The target was a NIF system FeS cluster assembly NifU N-terminal domain-containing protein from Bacteria candidate phyla, possibly just one domain of it: MMDIYREEILDHARNPRNRGKVADPTFEFHASNPLCGDTLDLQIKMQGKPPKVSEIAFQANACTVSVAAASMLTEKVKGMTEKELAELDEKDVISWFGGSLTTSRTECALLPLKALRDALKGGEEK

The starting design was a 64-residue minibinder: QEYIYLRDGREVTARFDGNTLTQTVGSYRVEMRYNAEINPVARRRLRRLRRRIRRAARRYAAAQ

The site centered on an exposed target strand, T26 to N33, which paired with the binder's fourth strand through backbone hydrogen bonds. Binder side chains also reached the neighboring target helix, L111 to L120, while the binder's helix contacted target F27, E82 and the C-terminal tail. All structures and binding outcomes here were computed rather than measured. Each variant was built on the baseline, meaning the best design so far, and compared with it.

## Variant 1: R45H

R45, in the binder's helix, lay against target F27, formed a salt bridge with E82 and hydrogen-bonded to the L120 backbone. R45H likely left complex formation unaffected and was not kept. Histidine touched target F27 and L120 and hydrogen-bonded to E82, while binder R52 took over the backbone bond, which may have offset the lost salt bridge.

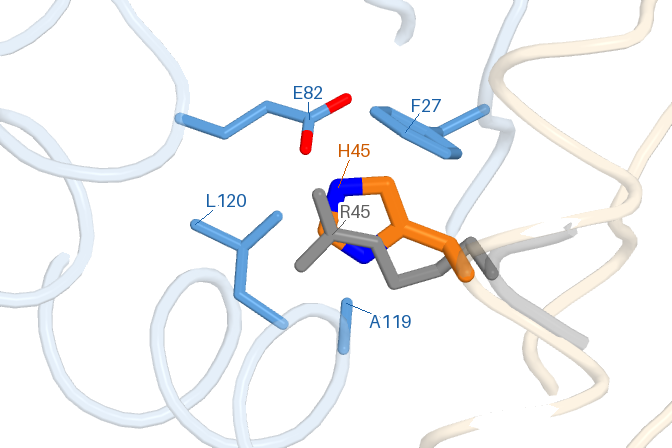
R45H beside target F27, E82 and L120, with the old side chain gray, the new one orange and target residues blue. Here and below, any dashes link polar atoms that lie close in one sampled model; the text follows the consensus of the predictions, so the two can differ.

## Variant 2: Y28F and R29L

On the binder's fourth strand, Y28 touched target L111, and R29 paired with the backbone of target S32. With Y28F and R29L, the complex was predicted to hold as before, so the baseline stayed. Phenylalanine additionally reached target A31 and K114, without evident benefit. Leucine preserved the pairing, which uses only main-chain atoms.

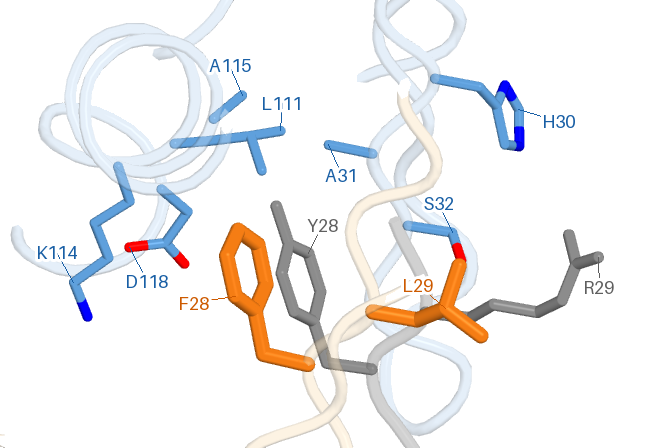
Y28F and R29L near target A31, S32, L111 and K114.

## Variant 3: Y28R and R45N

These replacements changed Y28, next to target L111, and R45, which engaged target F27, E82 and L120. The variant was predicted to bind about as strongly as the baseline and was dropped. R28 sat near the like-charged target K114, and N45 retained only the F27 contact. Both look unfavorable, so the contacts did not explain the tolerance.

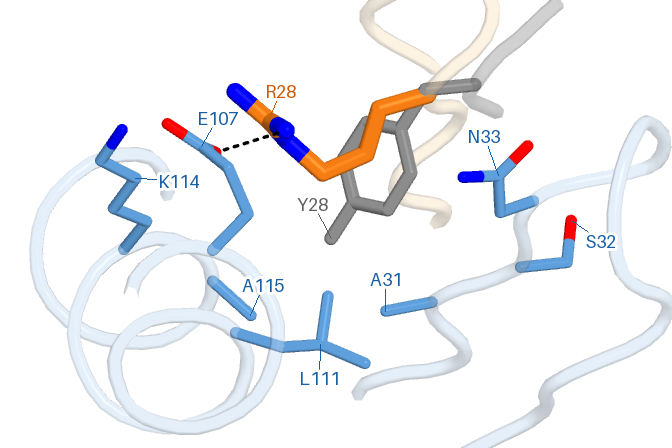
Y28R near target A31, L111 and K114.

## Variant 4: Y28F and R29S

Binder Y28 still rested on target L111, and R29 paired with target S32. Together, Y28F and R29S likely favored complex formation, and this became the baseline. F28 touched target A31, L111 and K114, and S29 kept the pairing. Binder Y5 and R7 gained hydrogen bonds to the target backbone at G123 and K121, respectively.

Only serine in place of leucine separated this from variant 2, so position 29 mattered, at least alongside F28. Perhaps the small polar residue let the sheet settle differently, though its own contacts offered no explanation.

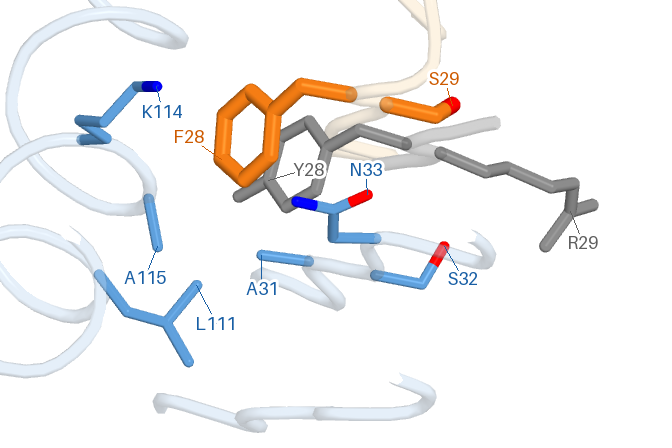
Y28F and R29S near target A31, S32, L111 and K114.

## Variant 5: N39D

N39, in the loop before the binder's helix, touched and hydrogen-bonded to target T26. Owing to N39D, the modelled complex strengthened, and the replacement was carried forward. Aspartate kept both interactions and added a salt bridge to target K45. The likely advantage was a complementary charge with almost no change in shape.

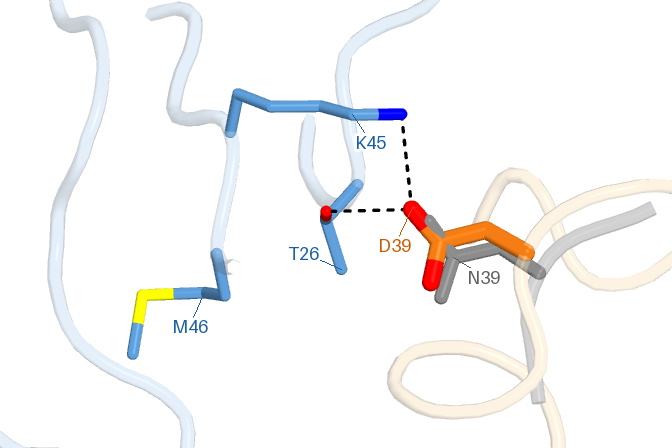
N39D beside target T26, K45 and M46.

## Variant 6: R33K and R52H

Binder R33 met target E28 through backbone pairing, packing and a salt bridge. R52, in the helix, bonded to the target backbone at L120 and G122, touched G123 and formed a salt bridge with E124. Predicted binding with R33K and R52H roughly matched the baseline, which stayed. K33 retained only the pairing, and H52 touched and hydrogen-bonded to target E124. Binder Y5 and R7 also lost tail contacts, suggesting that neither these nor the salt bridges contributed much.

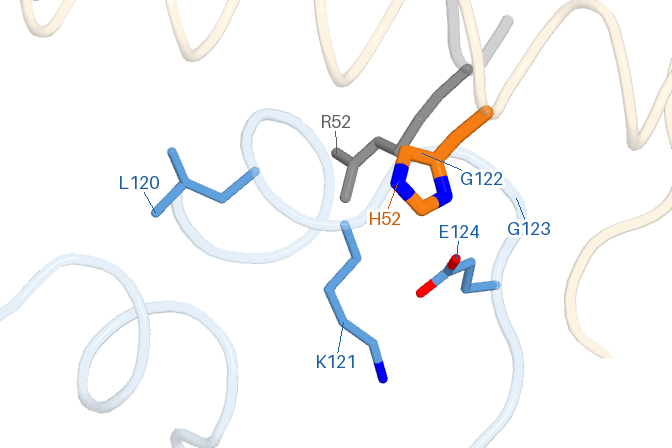
R52H beside target L120 through E124.

## Variant 7: T20V and M32A

T20, on the binder's third strand, had no persistent target contact, while M32, on the fourth, lay against target F29 and A119. T20V with M32A likely favored complex formation, and both entered the baseline. V20 remained out of contact, and A32 touched only target F29. Binder Y34 gained a hydrogen bond to the target A119 backbone, and binder N35 one to target E28.

A smaller residue at 32 may have let the strand seat better, and valine may have stabilized the binder's sheet. Neither was tried alone, so neither can take the credit.

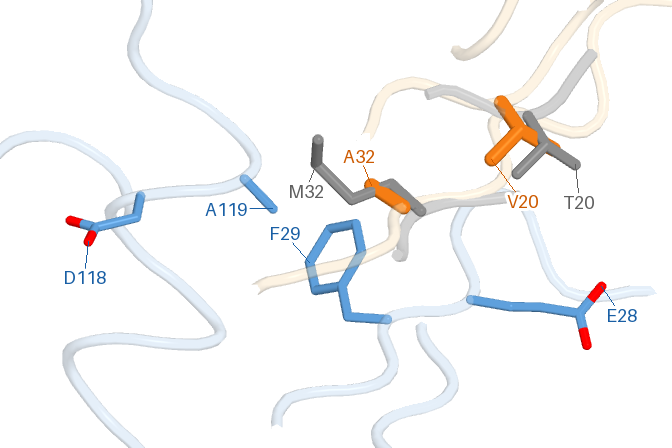
M32A and T20V, with target E28, F29, D118 and A119.

## Variant 8: A63R

A63, near the end of the binder's helix, made no lasting contact with the target. After A63R, the complex was expected to stay as it was, and the baseline was retained. Arginine found no partner either, probably because it lay too far away.

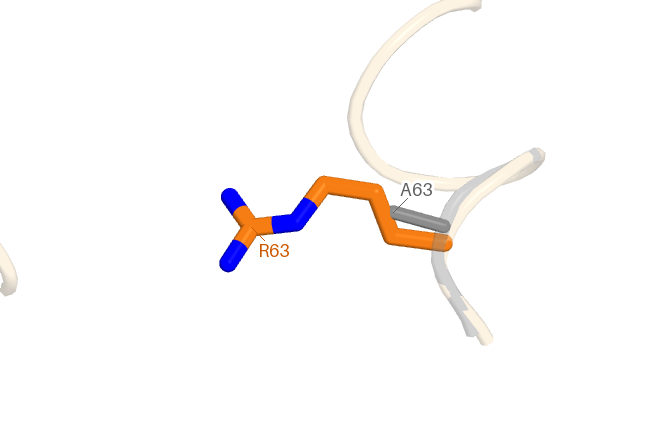
A63R, with no target residue close enough to show.

## Variant 9: A32S and Y34F

Binder A32 touched target F29, while Y34 leaned on target F27 and bonded to the A119 backbone. The A32S and Y34F variant was computed to bind about as well as the baseline and was not adopted. Both new residues kept their aromatic neighbors, although phenylalanine lost the hydrogen bond. Serine was presumably small enough to fit where alanine had.

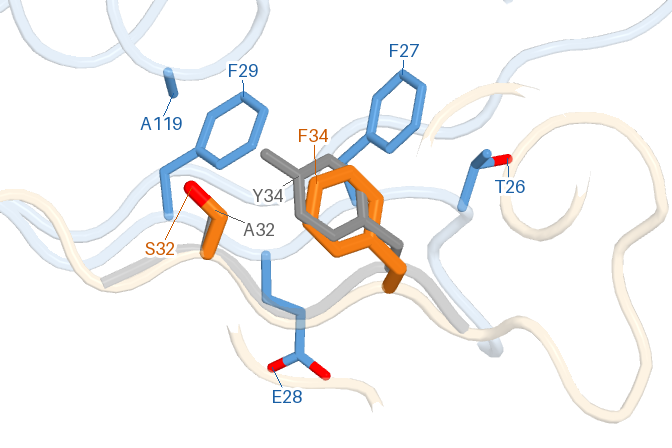
A32S and Y34F near target F27, F29 and A119.

## Variant 10: Y34F

Y34F alone removed the hydroxyl that bonded to target A119 from the ring that touched target F27. It likely made little difference to complex formation, and tyrosine stayed. Phenylalanine still met F27, suggesting that the ring was sufficient here.

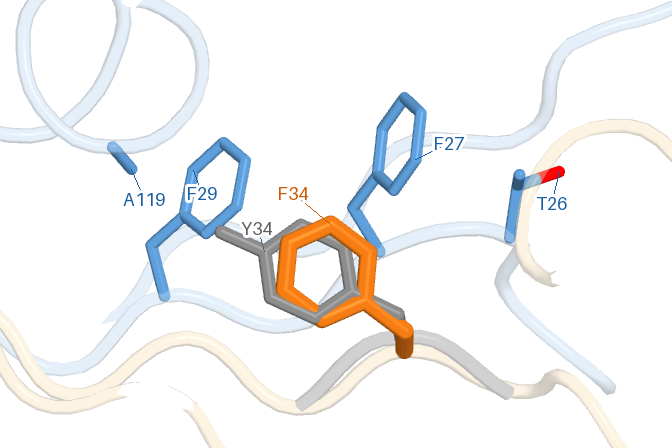
Y34F beside target F27, F29 and A119.

## Variant 11: S27G

S27, in a binder loop, hydrogen-bonded to target N33 and touched L35. With S27G, the modelled complex held about as well as before, leaving the baseline unchanged. Glycine only grazed target S32 and P34, so serine's contacts at this edge appeared dispensable.

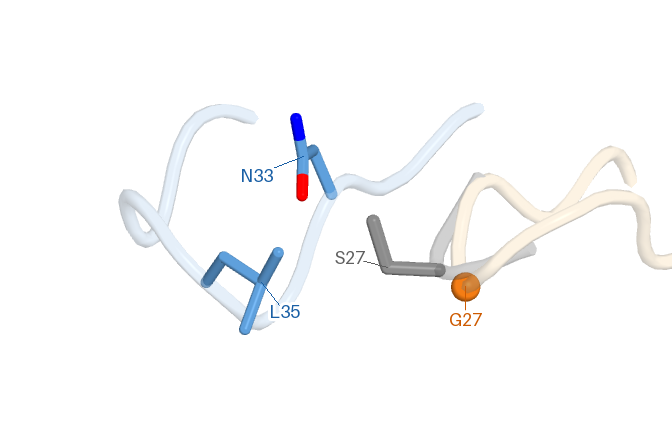
S27G near target N33 and L35.

## Variant 12: E31R and R45A

Binder E31 paired with the backbone of target H30, and R45 engaged target F27, E82 and L120. With E31R and R45A, predicted binding was about level with the baseline, and neither was kept. R31 maintained the pairing and also rested against H30, while A45 touched only F27. Binder R48 picked up the salt bridge to target E82, possibly compensating for the missing arginine.

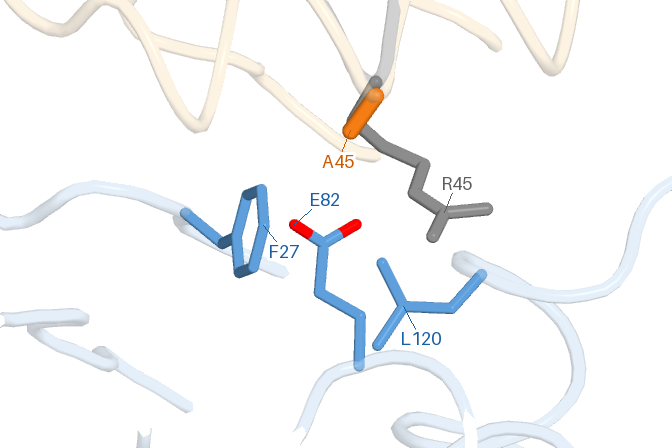
R45A beside target F27, E82 and L120.

## Variant 13: E31N and R52H

E31 paired with target H30, and in this baseline R52 simply lay against target E124. E31N with R52H likely had little effect on complex formation, so the baseline stood. Asparagine kept the pairing, and histidine merely brushed target E125. The main chain seemed to be what counted at binder position 31.

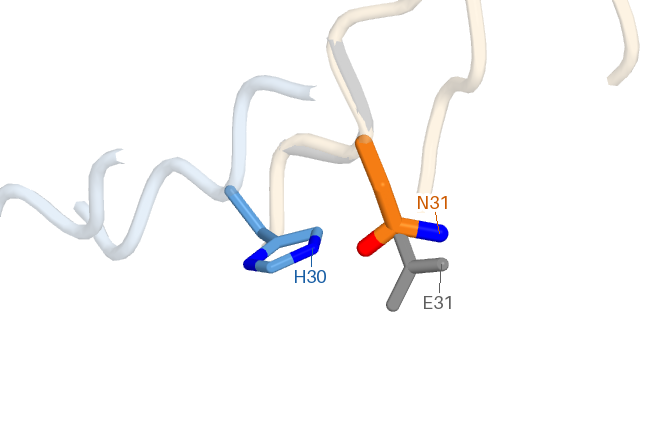
E31N beside target H30.

## Variant 14: R59Y

R59, late in the binder's helix, had no stable target partner. The complex was predicted to remain as before with R59Y, which was not retained. Tyrosine formed no lasting contact either, consistent with a position outside the interface.

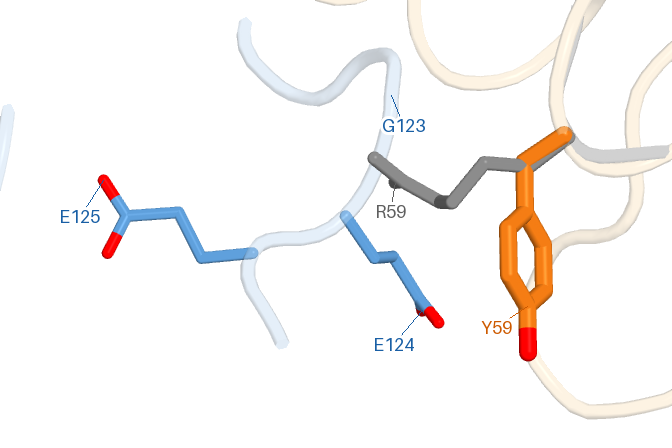
R59Y with target G123, E124 and E125.

## Variant 15: E31Y and A32W

In the middle of the binder's pairing strand, E31 bonded to the backbone of target H30 and A32 touched target F29. The E31Y and A32W variant was predicted to bind far less strongly than the baseline and was rejected. Y31 kept the pairing and lay against H30, and W32 reached target F29, D118 and A119. However, binder Q23 and S27 lost their hydrogen bonds to target D118 and N33, respectively, and binder R7 no longer packed against D118.

Tryptophan may have wedged the surfaces apart, since position 31 had tolerated arginine and asparagine, and the best-ranked designs had small residues at 32. Still, A32W was not isolated, and tyrosine may have contributed.

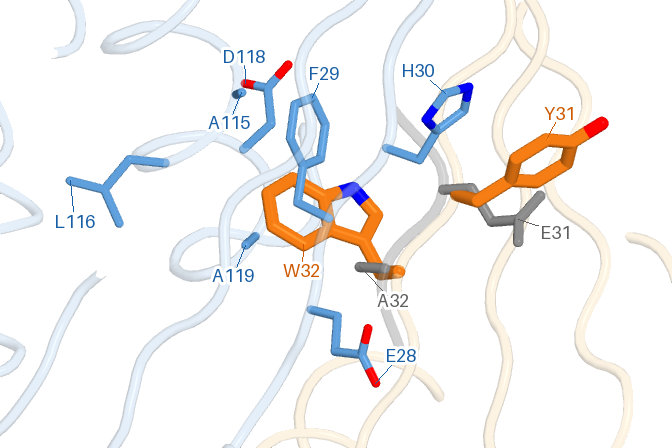
E31Y and A32W near target F29, H30, D118 and A119.

## Variant 16: R52H

Here R52, which rested on target E124, was replaced on its own. R52H likely left complex formation unaffected, and arginine stayed. Histidine made only glancing contact with target G123 and E125. As in variants 6 and 13, a hold on this probably flexible tail appeared to matter little.

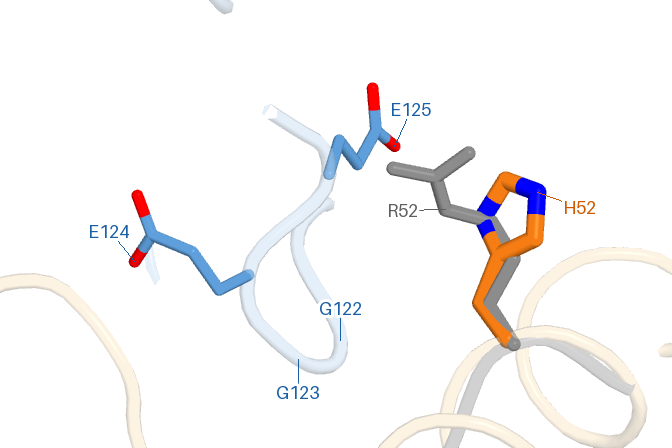
R52H near target G122 through E125.

## The final design and what the target favored

The best design was variant 7, carrying T20V, Y28F, R29S, M32A and N39D, with predicted binding far better than the start: QEYIYLRDGREVTARFDGNVLTQTVGSFSVEARYNAEIDPVARRRLRRLRRRIRRAARRYAAAQ

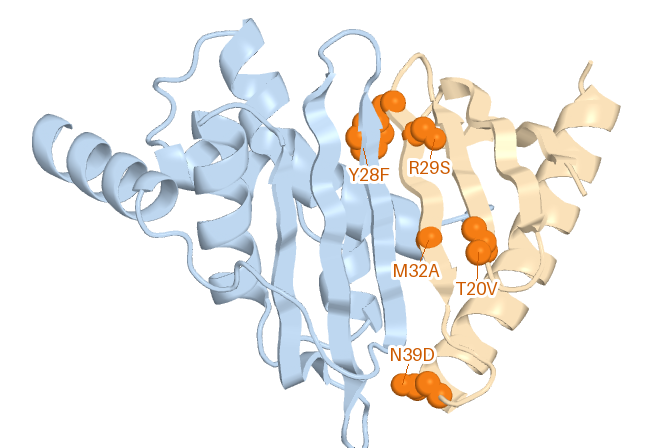
The whole final complex, with the target pale blue, the binder pale orange and side chains that differ from the start as orange spheres.

The predictions favored a binder whose residues 29 to 35 paired along the target backbone from S32 to T26, with nonpolar side chains fitted alongside. Binder F28 met target A31, L111 and K114, V30 met target A31 and A115, and either tyrosine or phenylalanine at 34 covered target F27. With F28 present, serine was preferred to leucine at 29. Position 32 did best with alanine or serine facing target F29, both tested only with V20. The clearest single preference was aspartate at 39, opposite target K45.

Binder positions 27, 33, 45, 52, 59 and 63 tolerated what was tried without predicted gain, even where salt bridges or hydrogen bonds disappeared. What the predictions argued against was bulky aromatics at 31 and 32 together, most plausibly because of crowding at 32, between the target's strand and helix.